Our target is an acyl carrier protein from Actinomycetota, a member of the family of small proteins that ferry growing acyl chains between enzymes.

Here is its sequence: MATTEEIRAQLAELVNDVAGTPVEDVQLDKSFVDDLDVDSLAMVEIIVGCEEKFGVTIPDEESKNLKTVGDAVAYIEAHS

The site we care about is largely helical, with a hydrophobic patch bordered by acidic side chains. Facing it is an antibody Fv, which starts out as: VH: QVQLVQSGAEVKKPGASVKVSCKASGYTDGLLIIHWVRQAPGQGLEWVGWIPIDFRATFYAQKFRGRVTMTRDTSISTAYMELSRLRSDDTAVYYCARLARKGDDTYLDYWGRGTLVTVSS VL: QAVLTQPPSVSGAPGQRVTISCTGSSSNIGAGKSVHWYQQLPGTAPKLLIYGNNKRPSGVPDRFSGSKSGTSASLAITGLQAEDEADYYCQSFDKSTDEDVFGGGTQLTVL

Predicted starting complex, target first:
């Protein structure tokens, strides 16, 4: 079982790969849109990357609830 | 290496719908996202929206919301763009193009040859 | 809607240098969004010429260059050749609409 910080660190690398966001900025309390400047296209790429990297399924209805890094990490923890 | 093959020219009457296809072939790695861009005769490029081939999200430019629908068939690597309630000013060449990403730069690196849609009475 | 502004036309003689401007706003180029350039030869699809403000894809000669400053970008073409006669489009991303935006296009004539 990956820890919260292990998942956050891997997610931060993914966000950096997709959107160029510095890894150190990708913290649990940050909003993808408002704090990290992730656009709609980048968000799709991040969700797809999360499914692949963490072996989870993120349905559309769940994906719209993933507003912060912490939301995404909590989802991955609960479904991996 | 990547090729985008589009469906043939269409002639439509006002009020009809048209569905244009864009088949991706060749080497593809990772998520394939198709952008649709149109160009009326003698005019510039106008962005319509995007659709991933193997993910269900779509995004439409505000100008086309309510009239455009983008779909895909993942099994044949094909994206579709359907435009309804056609008007004469929808006459244009409709291009599909592949999104490329390098860092935080996103741009259109491969383009289909375009599909001419003519809307006339 | 944010529309990037380009001059409708520019011209130059063979061997000369020309520039094509692309002016945006604070919600696109001015928000730090990259600018990409496309060349469209008569009767053909657009082709990527410059991405990420100043980067050339493989196969694009180094006489094509790009730059960005403030809310504007520029495409420079040196050693102008007859085959450069085409339409040129800039593209960026508008943060306020979450949409890709193009310039109106510039027709380059080589005289």
């Amino acid at each position: 079982m990956a820890t919260t910080e292990e998942i956050r660190a891997q997610l931060a690398e993914l966000v950096n790969d997709v959107a160029g966001t510095p890894v150190e900025d990708v913290q649990l309390d940050k909003s993808f849109v408002d704090d990290l400047d992730v656009d709609s296209l980048a968000m799709v790429e991040i969700i797809v990357g999360c499914e692949e990297k963490f072996g989870v399924t993120i349905p559309d209805e769940e994906s719209k609830n993933l507003k912060t890094v912490g939301d995404a990490v909590a989802y991955i923890e609960a479904h991996s | 290496q990547v090729q985008l093959v589009q469906s043939g020219a269409e002639v439509k009457k006002p009020g009809a719908s048209v569905k244009v296809s864009c088949k991706a072939s060749g080497y593809t790695d990772g998520l394939l996202i198709i952008h649709w861009v149109r160009q009326a005769p003698g005019q510039g490029l106008e962005w319509v929206g995007w659709i991933p081939i193997d993910f269900r999200a779509t995004f439409y430019a505000q100008k086309f919301r309510g009239r455009v629908t983008m779909t895909r068939d993942t099994s044949i690597s094909t994206a579709y763009m359907e435009l309804s309630r056609l008007r004469s000013d929808d006459t244009a060449v409709y291009y599909c193009a592949r999104l490329a990403r390098k860092g935080d730069d996103t741009y259109l690196d491969y383009w289909g040859r375009g599909t001419l849609v003519t809307v006339s009475s | 809607q944010a529309v990037l502004t380009q001059p409708p036309s520019v011209s130059g003689a063979p061997g000369q240098r020309v520039t094509i401007s692309c002016t945006g706003s604070s919600s696109n180029i001015g928000a730090g969004k990259s600018v990409h350039w496309y060349q469209q030869l008569p009767g053909t699809a657009p082709k990527l010429l410059i991405y990420g403000n100043n980067k050339r894809p493989s196969g694009v000669p180094d006489r094509f260059s790009g730059s960005k400053s403030g809310t504007s970008a520029s495409l420079a073409i040196t050693g102008l050749q007859a085959e450069d006669e085409a339409d040129y489009y800039c593209q960026s991303f508008d943060k306020s609409t979450d949409e890709d935006v193009f310039g109106g296009g510039t027709q380059l004539t080589v005289l």

Binder residues are always marked heavy or light, and numbered sequentially along each chain. Every structure you meet, and every rise or fall in binding, is a computed prediction that no experiment has checked.

At the outset, the heavy chain covers target L41, V44, I47 and V48, while the light chain meets target D37, D39 and S40.

We begin with heavy W50L + heavy D104T + light F93L, and the predicted verdict is a badly impaired binder. In the starting design, heavy W50 lies against target S40, L41 and V44, heavy D104 against target G20, and light F93 against target D39. The mutant cannot be placed reliably on the target. Trading two aromatic rings for leucines may remove too much surface, though we cannot separate the three changes. We keep the starting design.

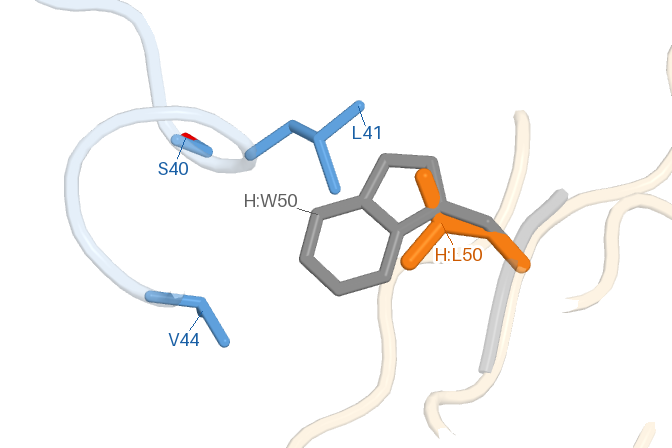
Heavy W50L is overlaid on the earlier pose beside target S40, L41 and V44, with the old side chain gray, the new one orange and the target blue. Dashes in these pictures mark polar contacts in a single prediction; the text follows the consensus of the predictions, so the two can differ.

With heavy D104S, the modelled complex seems more tightly bound. The aspartate, in CDR-H3, rests on target G20, whereas serine only grazes target V18, A19 and G20. The benefit may therefore come from removing a negative charge near an acidic protein. This becomes the best design so far.

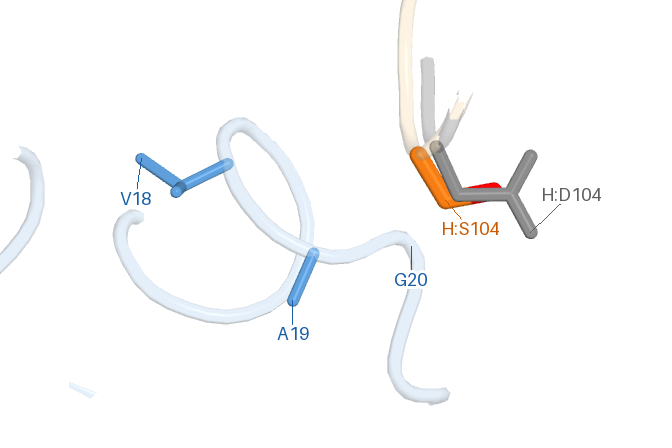
Heavy D104S is shown with target V18, A19 and G20.

For heavy L31E + heavy I33H + light D98E, the computed call is greatly weakened binding. Heavy L31 and heavy I33, in CDR-H1, normally cover target V48, L41 and E45, and light D98 hydrogen-bonds to target S40. No dependable pose emerges for the mutant. Putting polar groups on a greasy patch is a plausible cause, as is lengthening a hydrogen-bonding side chain, and we drop all three changes.

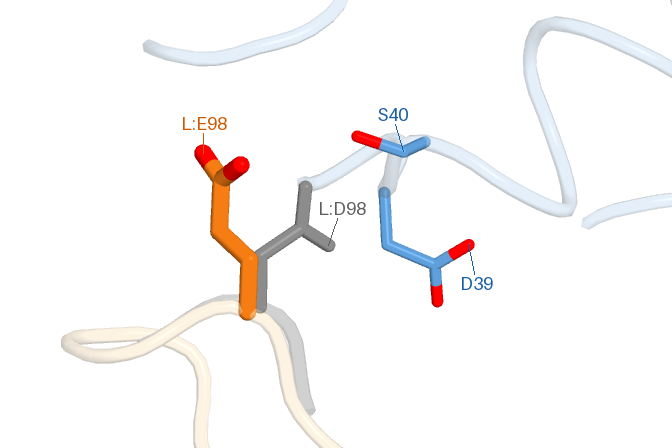
Light D98E is overlaid on the earlier pose near target D39 and S40.

Introduce heavy P52I + heavy F55Y + heavy L99N, and you get a predicted improvement in binding. In CDR-H2, the proline only skims target V44, but isoleucine sits against both target L41 and V44, a natural hydrophobic match. The tyrosine keeps target V44 and V48 while giving up I47, and the asparagine in CDR-H3 nearly lets go of target L41. Nearby, heavy A57 gains contact with target V44 as heavy W50 loses it, and heavy R56 comes off target D60. The credit belongs to the set, which we carry forward.

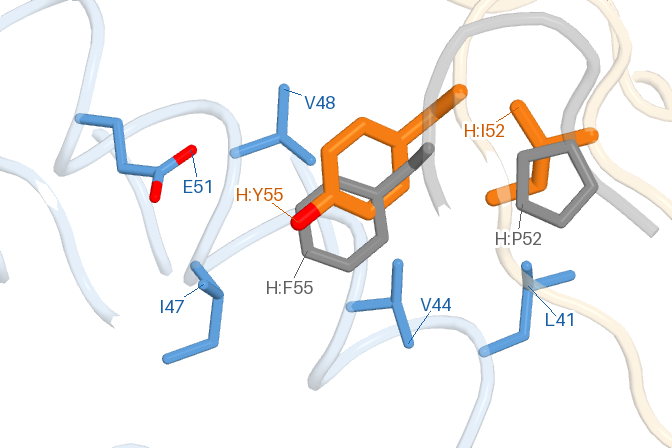
Heavy F55Y and heavy P52I appear with target L41, V44, I47, V48 and E51.

Compared with the best design so far, the mutant carrying heavy R56E + heavy Y107F shows a gain in predicted affinity. Neither position, one in CDR-H2 and one in CDR-H3, touches the target consistently before or after, so the contacts offer no explanation. Both changes stay.

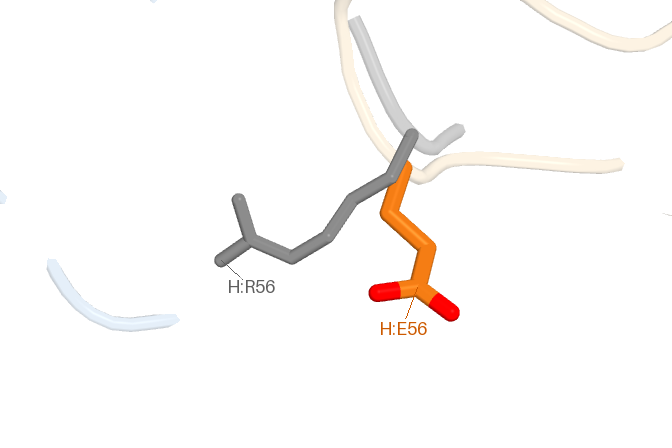
Heavy R56E is shown, with no target residue near enough to draw.

Next comes heavy T106S, and the predicted verdict is an equivalent binder. The threonine in CDR-H3 has no lasting contact, and serine, one methyl group smaller, merely brushes target L41. That methyl seems to matter little, and the best design so far stands.

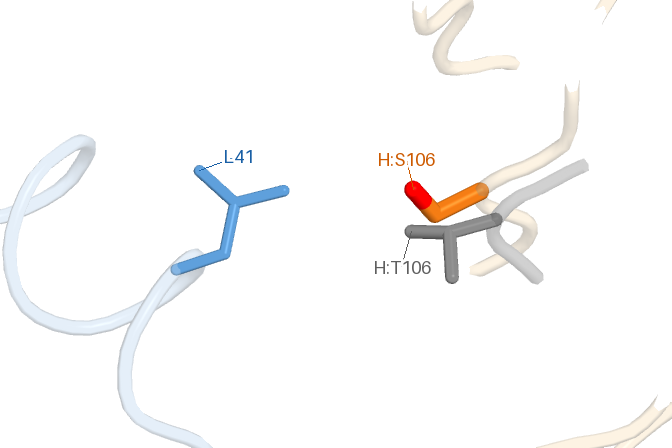
Heavy T106S is shown beside target L41.

With heavy Y55F, the modelled complex seems far more loosely bound. This undoes one of our earlier changes by removing just a hydroxyl. Either ring lies on target V44 and V48, but with phenylalanine, neighbouring heavy A57 loses its contact with target V44. Perhaps the hydroxyl helps position the loop, although we see no steady hydrogen bond from it to the target. We keep tyrosine.

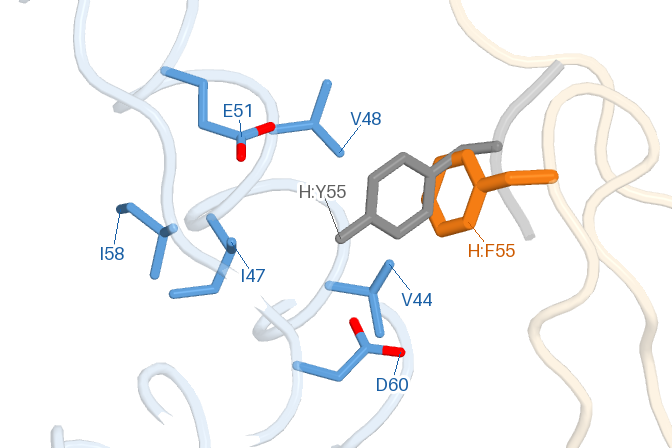
Heavy Y55F appears among target V44, I47, V48, E51, I58 and D60.

For heavy W50Y, the computed call is much weaker binding. The tryptophan, in CDR-H2, spans target S40 and L41, and with tyrosine the antibody finds no convincing placement. Because this change comes alone, we can infer that being aromatic is not enough here, and that the broad indole ring probably matters. Tryptophan stays.

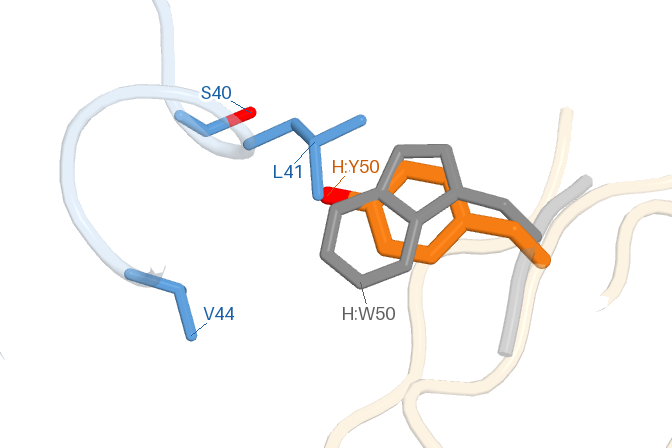
Heavy W50Y is shown with target S40, L41 and V44.

Introduce heavy I33V + heavy N99L + light K95H, and you get a steep decline in predicted binding. Valine still reaches target L41, and leucine restores fuller contact with that same residue. In CDR-L3, however, the salt bridge from light K95 to target D37 gives way to a glancing touch. Histidine is shorter and mostly uncharged, making it the natural suspect, though it is not tested alone. We discard the set.

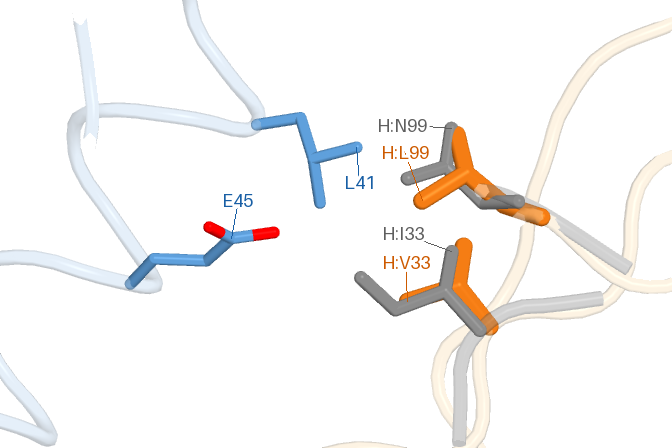
Heavy I33V and heavy N99L appear with target L41 and E45.

Against the best design so far, heavy T106S + light S34A shows essentially no change in predicted affinity. The new heavy-chain serine again just grazes target L41, while the CDR-L1 position has no regular target partner as serine or alanine. We do not adopt this mutant.

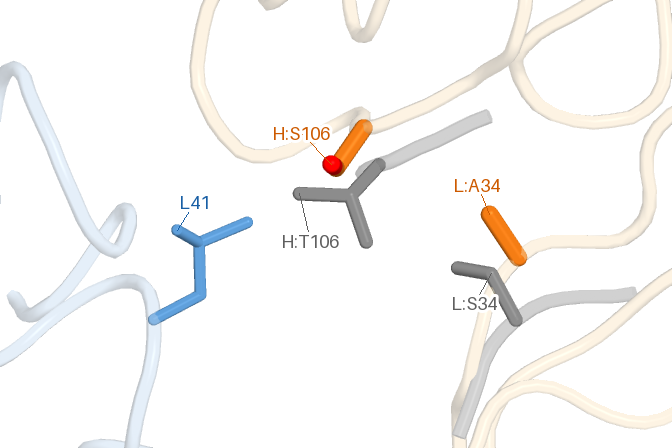
Heavy T106S and light S34A are shown with target L41.

Now take heavy Y55G + heavy S104M, where the predicted verdict is a severely impaired binder. Glycine gives up the ring's contacts with target V44 and V48, and heavy E56 ends up near the like charge of target D60. Methionine does settle against target G20, but that probably cannot repay an uncovered hydrophobic patch and a more flexible loop. Neither change is kept.

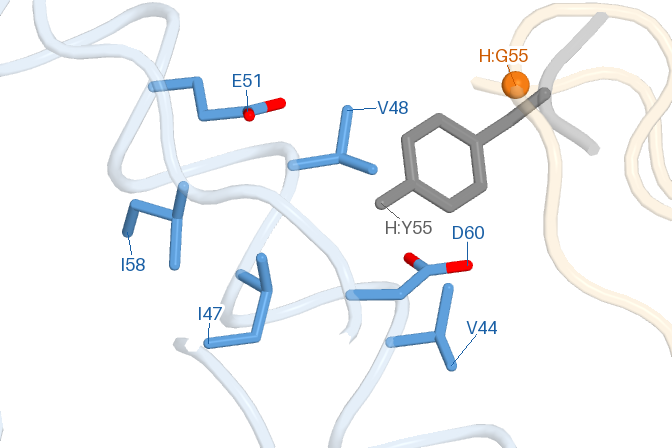
Heavy Y55G appears among target V44, I47, V48, E51, I58 and D60.

With heavy A57I, the modelled complex seems much more loosely bound. Alanine and isoleucine both contact target V44, but once the larger residue is in, heavy Y55 no longer does. The branched side chain seems to crowd its neighbour, so extra hydrophobic bulk can hurt even on a hydrophobic patch. We stay with alanine.

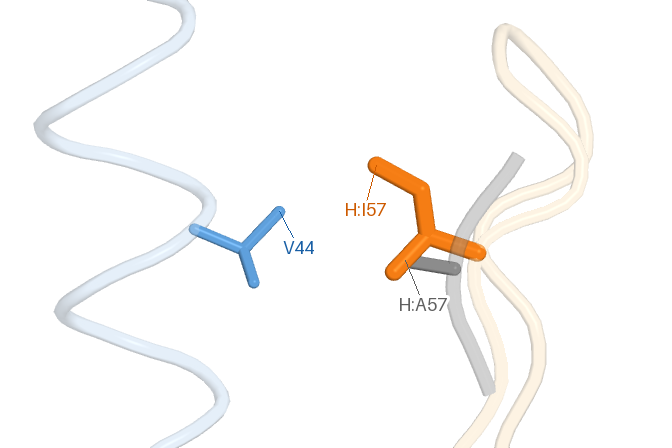
Heavy A57I is shown beside target V44.

For heavy I33R + heavy F59W + heavy S104N, the computed call is sharply weakened binding. Beforehand, heavy I33 rests on target L41, heavy F59 rests on target S40, and heavy S104 skims target A19 and G20. Afterwards, we have no trustworthy pose to read. An arginine facing leucine, or an oversized ring, could be responsible, and we leave all three behind.

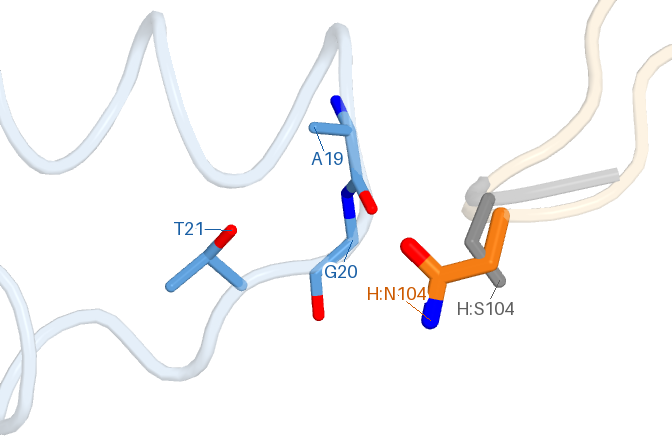
Heavy S104N is overlaid on the earlier pose near target A19, G20 and T21.

Introduce light F93N, and you get a large drop in predicted binding. The CDR-L3 ring lies against target D39, which the small polar asparagine hardly reaches. Light K33 also loses its salt bridge to target D37, suggesting that the ring supports the arrangement around it. Phenylalanine remains.

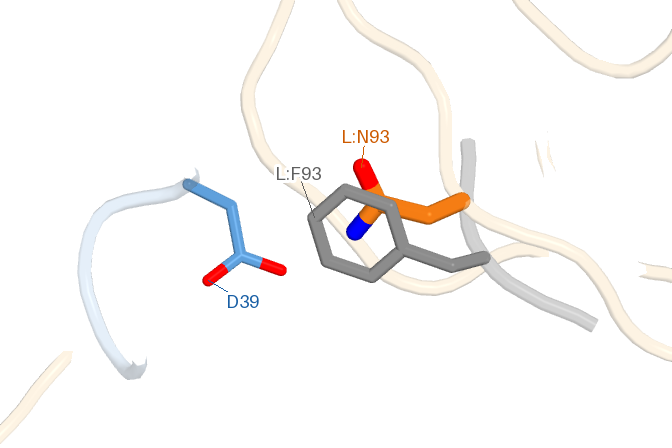
Light F93N is shown beside target D39.

Relative to the best design so far, heavy T58E + heavy T106S + light D100N shows a gain in computed affinity. None of these loop positions holds a target contact before or after, so the reason is unclear. Heavy T106S makes little difference alone, which points toward the other changes or the combination. All three go forward.

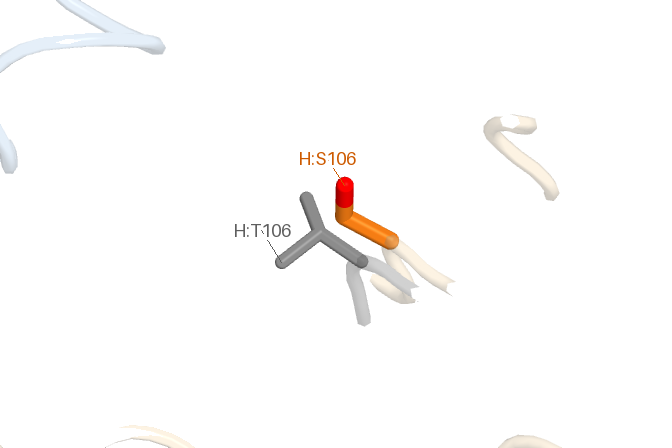
Heavy T106S is shown, with no target residue within drawing range.

For heavy A57R + light D98G, the predicted verdict is a far poorer binder. The arginine keeps contact with target V44 and adds a salt bridge to target D60 and a hydrogen bond to target S63. Heavy Y55 even gains a hydrogen bond to the backbone of target I58. But glycine erases the bonds from light D98 to the backbone and side chain of target S40. That loss, or bulk at heavy position 57, may outweigh everything gained, and we keep neither change.

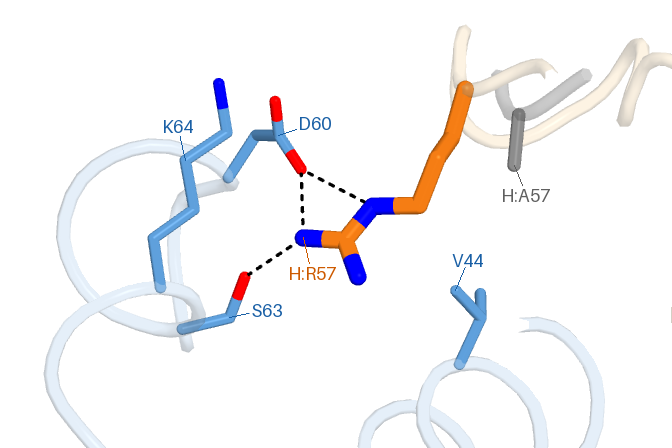
Heavy A57R appears with target V44, D60, S63 and K64.

With heavy R101I, the modelled complex seems more loosely bound. This CDR-H3 arginine lies along target V18, hydrogen-bonds to its backbone and forms a salt bridge with target E45. Isoleucine simply leans on target E45, and the missing polar interactions probably explain the decline. We retain arginine.

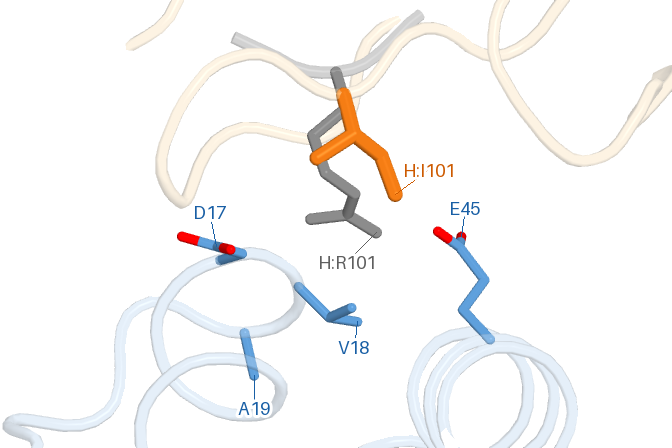
Heavy R101I appears with target D17, V18, A19 and E45.

The best design overall therefore carries heavy P52I + heavy F55Y + heavy R56E + heavy T58E + heavy L99N + heavy D104S + heavy T106S + heavy Y107F + light D100N. It is predicted to bind far better than the start, with a confidently modelled interface.

Here is its sequence: VH: QVQLVQSGAEVKKPGASVKVSCKASGYTDGLLIIHWVRQAPGQGLEWVGWIIIDYEAEFYAQKFRGRVTMTRDTSISTAYMELSRLRSDDTAVYYCARNARKGSDSFLDYWGRGTLVTVSS VL: QAVLTQPPSVSGAPGQRVTISCTGSSSNIGAGKSVHWYQQLPGTAPKLLIYGNNKRPSGVPDRFSGSKSGTSASLAITGLQAEDEADYYCQSFDKSTDENVFGGGTQLTVL

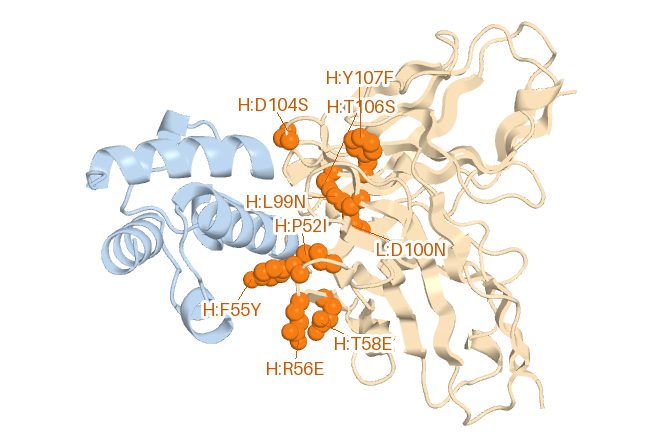
The whole final complex shows the target in pale blue and the binder in pale orange, with side chains that differ from the start as orange spheres.

So what does this target want? Over target L41, V44 and V48, the predictions favor a closely fitted hydrophobic surface: aliphatic heavy L31, I33 and I52, together with tryptophan at heavy 50, tyrosine at heavy 55 and a small alanine at heavy 57. Those last three preferences each have the support of a single change.

Around that patch, they favor positive partners for the target's acids, with heavy R101 meeting target E45, and light K33 and K95 meeting target D37. They also favor the ring of light F93 against target D39 and, less certainly, the hydrogen bonds from light D98 to target S40. At heavy 104, near target G20, neutral serine is preferred to aspartate.

The predictions argue against shrinking the interface aromatics, crowding CDR-H2, or giving up established salt bridges and hydrogen bonds, even when new contacts appear elsewhere.